Side-chain replacements in a nanobody modelled against a DUF2203 family protein

The nanobody covered a largely helical surface of a DUF2203 family protein from Acidobacteriota, where exposed hydrophobic side chains lay among glutamines and charged residues, bordered by loops. All structures and effects on binding came from a computer model, and none was measured.

Target sequence (possibly one domain of the protein): MPQRNPNQQKPRIFTLEEARQLVPWLMEASREAEARVFEIQQKAKDTRGAQTRSQRIIQYWAETVTKLGAEPKQPFTVDFDSGKDYFCWEYPEEDIYFRHDYHLGYAGRYRIEDSE

Starting nanobody sequence: QVQLQESGGGVVGPGGSLRLACAFSGRISGLYVIAWFRQTPGEERDFVAAISWASGNTSYGDFVEGRFTITRDNAKNTVNLQMNFLKPEDTADYYCAAKSSYTFSNDYDYWGQGTQVTVSS

Structure prediction before any mutation:
Amino acid sequence: MPQRNPNQQKPRIFTLEEARQLVPWLMEASREAEARVFEIQQKAKDTRGAQTRSQRIIQYWAETVTKLGAEPKQPFTVDFDSGKDYFCWEYPEEDIYFRHDYHLGYAGRYRIEDSE
Amino acid sequence: QVQLQESGGGVVGPGGSLRLACAFSGRISGLYVIAWFRQTPGEERDFVAAISWASGNTSYGDFVEGRFTITRDNAKNTVNLQMNFLKPEDTADYYCAAKSSYTFSNDYDYWGQGTQVTVSS
């Protein structure tokens, strides 16, 4: 049975290929979350209620990413621990093209070399 | 910091067309929604159209009635509003606005200076 402890973080190390295999799932989950938040924010008359509902959708997205063993960042960015740095994906990128050092974050993204 | 600049406003006859553009400068990462609003003197701003920067999903105000089309060009950092079948009621200052994904609030964080559209009868 999966652990329900919110503070428990399983270190999962991904190869590039393992991370890339998750992109179709992440693409669909991110698409649904983004579309739902967009619709709520455009149609809502109660802005505080819309913000609360939007944040719940984003939190659910983040929990889904965490269950896959990846690290959700600012929506909709996902980091995959490679053991040495992060592979980095951002919706709606079609594949994983970038990586960054553990300490530099998204701003330090650079393109993955072909031989990786 | 994102800075917005509108262009394309002008004077046109009823039934005419105009194409407004909103150009962004500064850091584009983290933009969530770009929208157009309009305002006539003494009235509140009316929502015209919005587009999600990432997905391209769109939303329109009820008065648009299919006459306007919002599009994005991520390569040029622009959002455009194609306005067709213009009516005298469309006369207003048109503003582009943007909100970032950082807060996911309903508030628009960045606003342009506006461009005037006049539809003369």

Residues were numbered sequentially along each chain, without an antibody numbering scheme. Replacements always refer to the binder, and target residues are identified as such. Each variant was made from, and compared with, the best design up to that point, called the parent sequence.

With S52->V/Y108->F, the modelled interface deteriorated. In CDR2, S52 had hydrogen-bonded to target E34 and rested against target F38, whereas Y108 in CDR3 only grazed target Q42. Both replacements removed a hydroxyl, and valine added a branch that may have crowded the site. The variant could not be placed reliably, so its contacts were unknown.

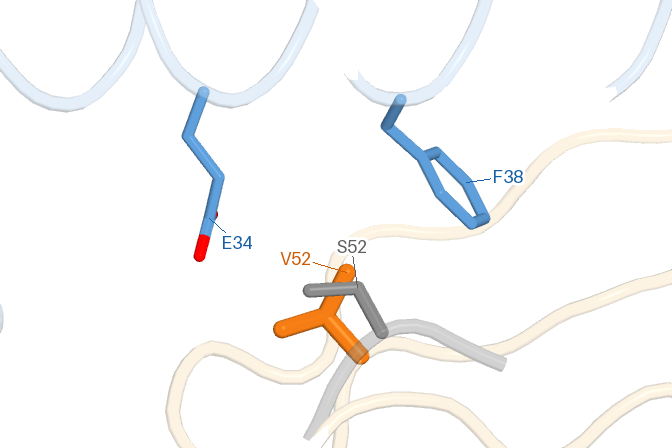
S52->V beside target E34 and F38, with the old side chain gray, the new one orange and target residues blue. Throughout, dashed lines are the polar contacts of just the one model drawn; some don't hold up in repeat predictions, and the text doesn't count them.

R27->S/Y32->H/S52->K also made the modelled interface deteriorate, leaving no dependable pose. R27 in CDR1 was peripheral, but Y32 had lain against target E34 and V37 and hydrogen-bonded to the backbone of target F38. Although lysine at 52 complemented the glutamate in charge, it may have been too long for the space.

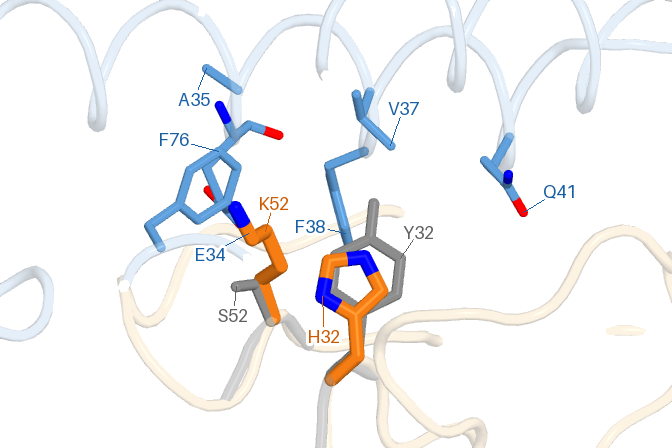
Y32->H/S52->K laid onto the parent's pose, with target E34, V37 and F38.

The single replacement S105->A improved the modelled interface and entered the parent sequence. This CDR3 serine had only brushed target Q41 and Q51, and alanine kept the light contact with Q51. Nearby, F104 left target P75 and gained target Q51 and S54, while Y102 took over the proline. Y32 lost its backbone hydrogen bond. Removing a little-used hydroxyl may have let the loop settle differently.

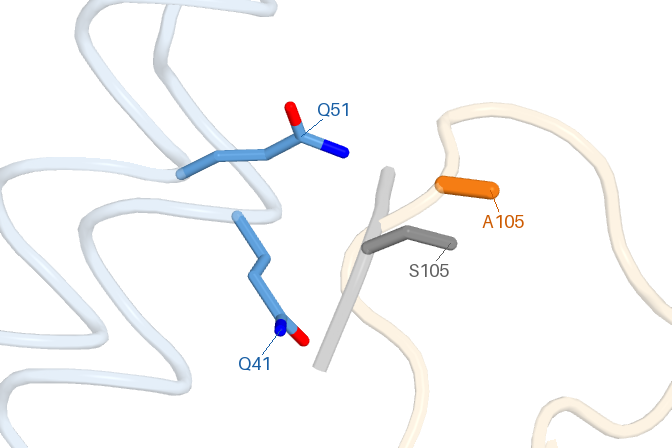
S105->A with target Q41 and Q51.

For A54->Y/Y102->Q/F104->L, the modelled interface deteriorated and the binding position became uncertain. A54 in CDR2 had sat against target Y91 and P92, Y102 against target Q74 and P75, and F104 among target V37, I58 and several polar residues. The variant enlarged one contact residue and removed two aromatic rings, and these effects could not be separated.

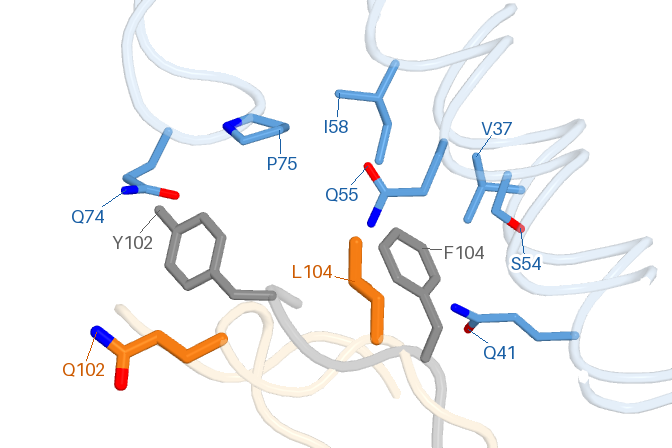
F104->L/Y102->Q laid onto the parent's pose, with target V37, I58 and P75.

A large deterioration of the modelled interface followed R27->T/S29->Q/S52->K. Of the two CDR1 residues, R27 had no stable contact and S29 merely skimmed target E90 and Y106. No reliable pose emerged, but the likeliest cause was again a long lysine where serine had fitted against target E34 and F38.

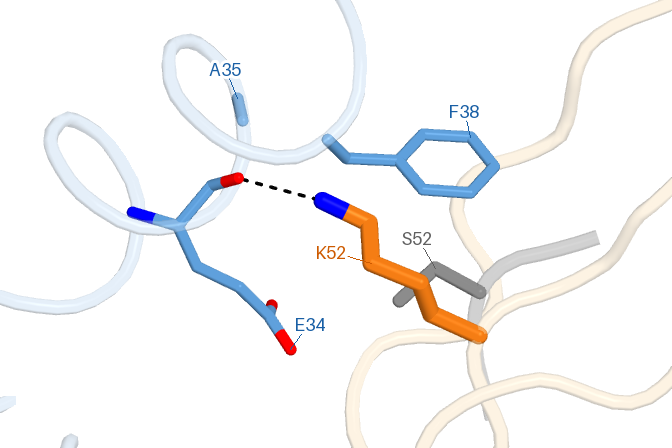
S52->K with target E34 and F38.

A50->R/N106->K caused the modelled interface to deteriorate sharply. A50 in CDR2 had lain just within reach of target F38 and Q42, and N106 in CDR3 had rested on target T47. Both became long cations facing uncharged partners, which may explain why no convincing complex was obtained.

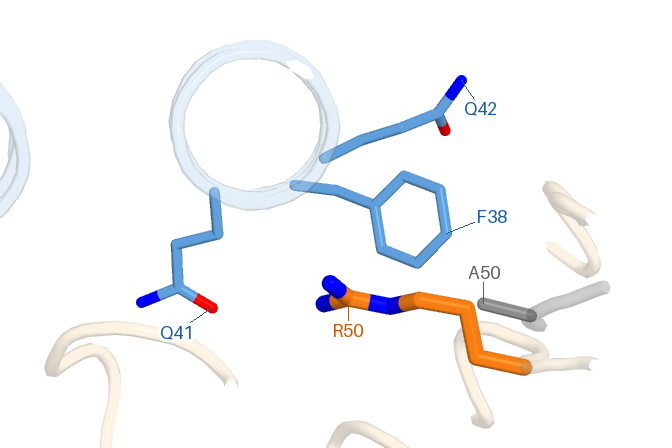
A50->R with target F38, Q41 and Q42.

With I28->T/F104->Q/D107->E, the modelled interface improved, and all three replacements were retained. Positions 28 and 107 had no lasting target contact before or after. Glutamine at 104 gave up the ring's extensive packing and only grazed target Q41 and Q51. Meanwhile, S29 settled against target Y106, and Y32 met target F38 and regained its backbone hydrogen bond. The replaced residues' own contacts did not explain the gain.

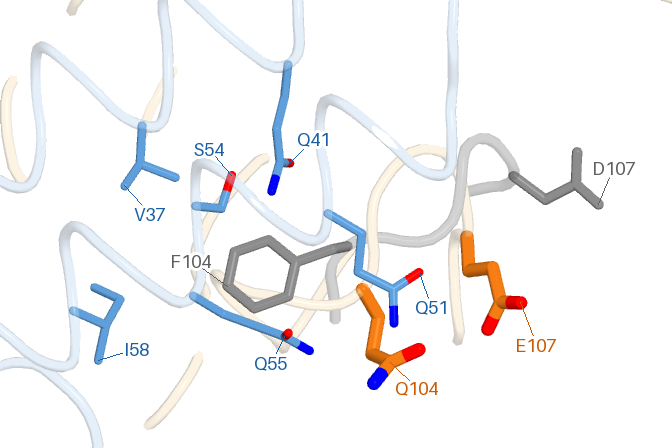
F104->Q/D107->E with target V37, Q41, Q51 and I58.

The modelled interface of K99->L/Y102->W deteriorated markedly. Leucine could not keep the hydrogen bond from K99 in CDR3 to target Q41. Tryptophan preserved the tyrosine's packing with target E34, V37, P75 and F76 and hydrogen-bonded to the proline's backbone, but lost target I58 and a bond from its own backbone to target Q41. Losing both links to that glutamine may have been costly in this parent.

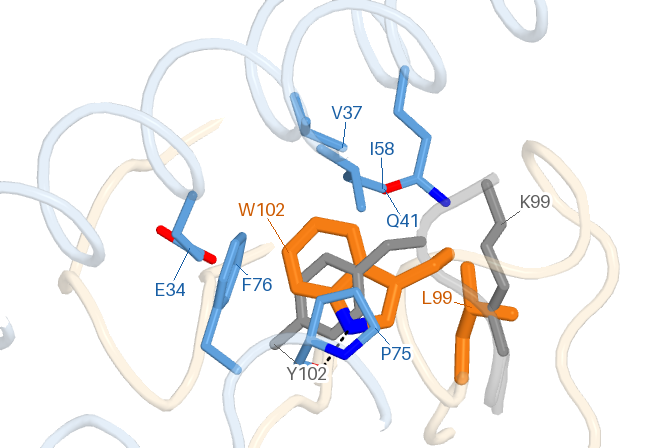
Y102->W/K99->L with target V37, Q41, P75 and F76.

Y32->K/N57->R/K99->L improved the modelled interface and became the parent sequence. N57 in CDR2 had contacted only target F38. Arginine kept that contact, added target A35 and formed a salt bridge with target E34, despite approaching the like-charged target R31. K32 exchanged the tyrosine's contacts for a hydrogen bond to the backbone of target P75. L99 again lacked the bond to target Q41, but the backbones of S101 and Q104 now bonded to it. The salt bridge and this compensation plausibly contributed, though no replacement was tested alone.

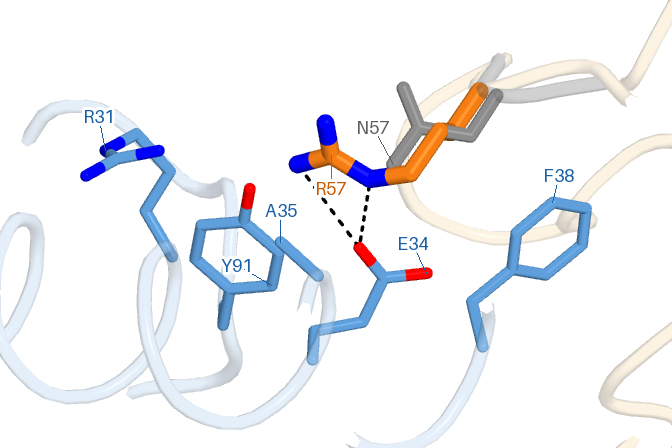
N57->R with target R31, E34, A35 and F38.

S52->R/T58->V/S59->W led to a severe deterioration of the modelled interface, with no trustworthy pose. All three CDR2 residues had bordered target F38, T58 only faintly, and S59 had also met target Q42. Exchanging two serines for very large side chains probably left too little room for the target's ring.

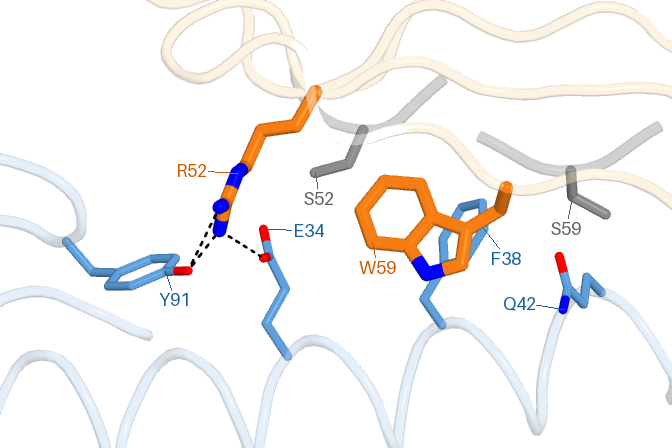
S52->R/S59->W with target E34, F38 and Q42.

Under S52->T/R57->K/Y102->H, too, the modelled interface deteriorated greatly, and the model could not settle on a pose. The chemistry looked conservative, yet threonine added a branch beside target F38, lysine shortened the salt-bridge partner of target E34, and histidine offered a smaller, more polar ring to target V37, P75 and F76. Any of these could have mattered.

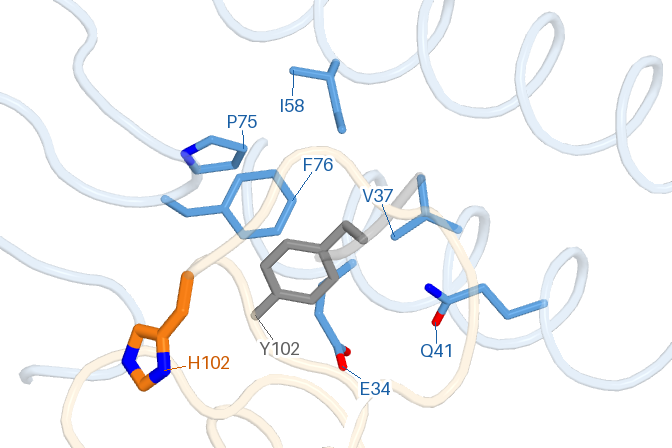
Y102->H laid onto the parent's pose, with target V37, P75 and F76.

S55->D alone made the modelled interface deteriorate steeply. This CDR2 serine had hydrogen-bonded to target E34 and leaned on target Y91. Aspartate lost both contacts and brought a negative charge next to the glutamate, making repulsion the probable cause. Gains elsewhere, including a salt bridge from K32 to target E90, did not compensate, and Y102 slipped off target P75.

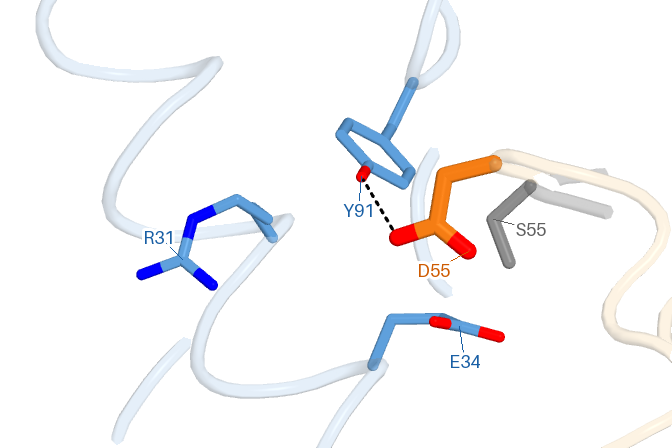
S55->D with target R31, E34 and Y91.

The modelled interface deteriorated heavily with V33->E/Y102->D/A105->K. V33 in CDR1 had rested on target F38, Y102 had covered the patch around target V37, and A105 had made only light contacts. The pose was unresolved, but two carboxylates would be expected to suit these hydrophobic surfaces poorly, especially near target E34.

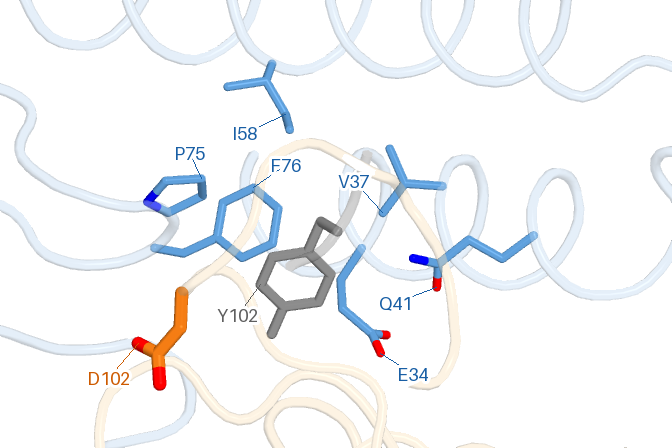
Y102->D laid onto the parent's pose, with target E34, V37 and F76.

I51->M/S52->H/Y108->G likewise produced a strong deterioration of the modelled interface and no credible placement. I51 and Y108 had been marginal contacts of target F38 and Q42, respectively. Histidine was another enlargement at 52, consistent with crowding, although the other replacements could have disturbed the binder's own structure.

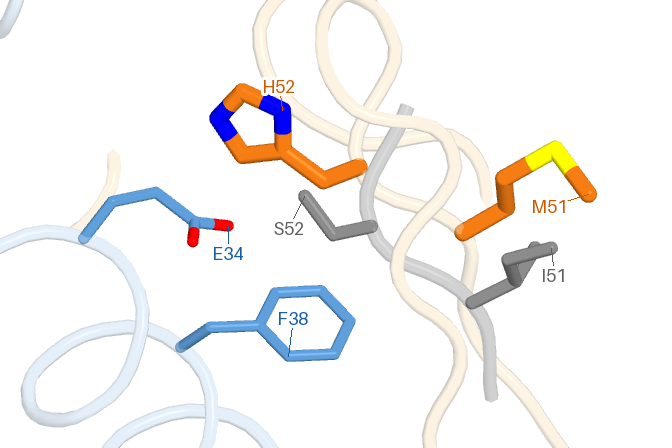
S52->H/I51->M with target E34 and F38.

For A54->K/Y102->W, the modelled interface improved, and the pair joined the parent sequence. Alanine had only skirted target Y91 and P92, whereas lysine reached a salt bridge with target E90 and a hydrogen bond with target Y106. W102 kept target E34, V37 and F76, exchanged target P75 for F38, and lost its backbone bond to target Q41, as did S101 and Q104. Those bonds were therefore not indispensable. Because tryptophan had also appeared in an unfavorable variant, the gain may have depended on K54 or on the altered parent.

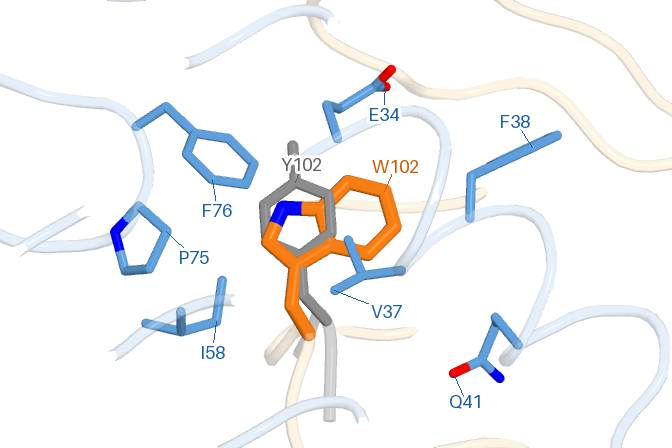
Y102->W with target E34, V37, F38 and F76.

S52->A/T103->G left the modelled interface essentially unchanged and was not adopted. Alanine lost the hydrogen bond to target E34 but stayed against target F38, suggesting that small size mattered more at 52 than the hydroxyl. In CDR3, glycine traded the threonine's packing on target Q55 for faint contacts along that helix. New hydrogen bonds from R57 to the backbone of target R31 and from Y108 to target Q42 may have offset the losses.

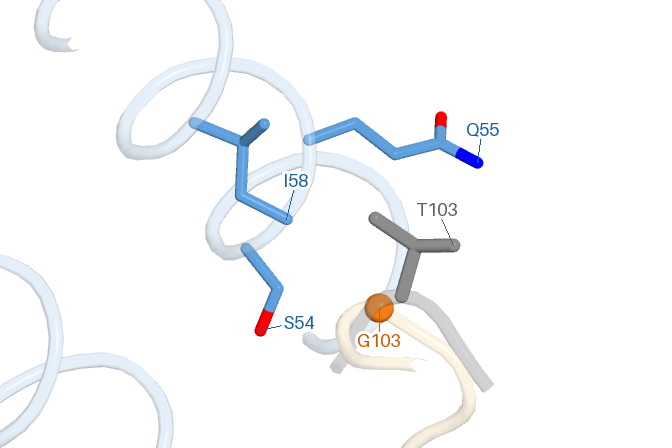
T103->G with target S54, Q55 and I58.

With S52->A/S100->V/T103->G, the modelled interface again held level, and the parent sequence was kept. A52 and G103 behaved as before, and position 100 in CDR3 made no persistent contact as serine or valine. Added packing of W102 on target I58 brought no evident benefit.

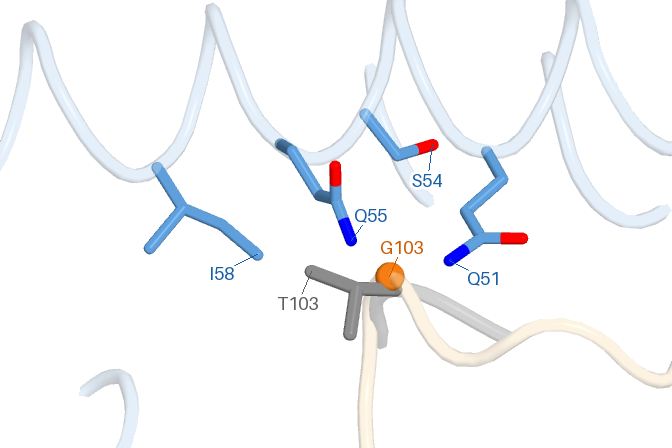
T103->G with target Q51, S54, Q55 and I58.

The best design overall was the variant that introduced A54->K/Y102->W. It carried I28->T/Y32->K/A54->K/N57->R/K99->L/Y102->W/F104->Q/S105->A/D107->E, and its modelled interface was confidently predicted and greatly improved over the start.

Final nanobody sequence: QVQLQESGGGVVGPGGSLRLACAFSGRTSGLKVIAWFRQTPGEERDFVAAISWKSGRTSYGDFVEGRFTITRDNAKNTVNLQMNFLKPEDTADYYCAALSSWTQANEYDYWGQGTQVTVSS

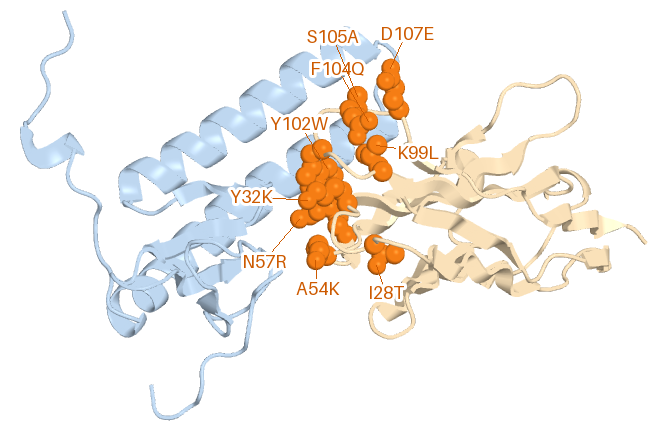
The whole final complex, with the target pale blue, the binder pale orange and side chains that differ from the start as orange spheres.

Taken together, the predictions favored a close fit around target F38, made by the binder's compact V33, A50, S52 and S59, with tryptophan or tyrosine at 102 covering target V37 and F76. They favored long cations where these could reach acidic partners, namely R57 for target E34 and K54 for target E90, along with a neutral hydrogen-bond donor at 55. In CDR3, alanine was preferred to serine at 105, N106 hydrogen-bonded to target T47 and the backbone of target A44, and position 104 did not need a ring.

The predictions most directly disfavored a negative charge at 55, beside target E34. Evidence from combined replacements also argued against anything larger than serine at 52, even a cation, against bulky residues at 50 and 59, and against smaller polar or acidic residues at 102.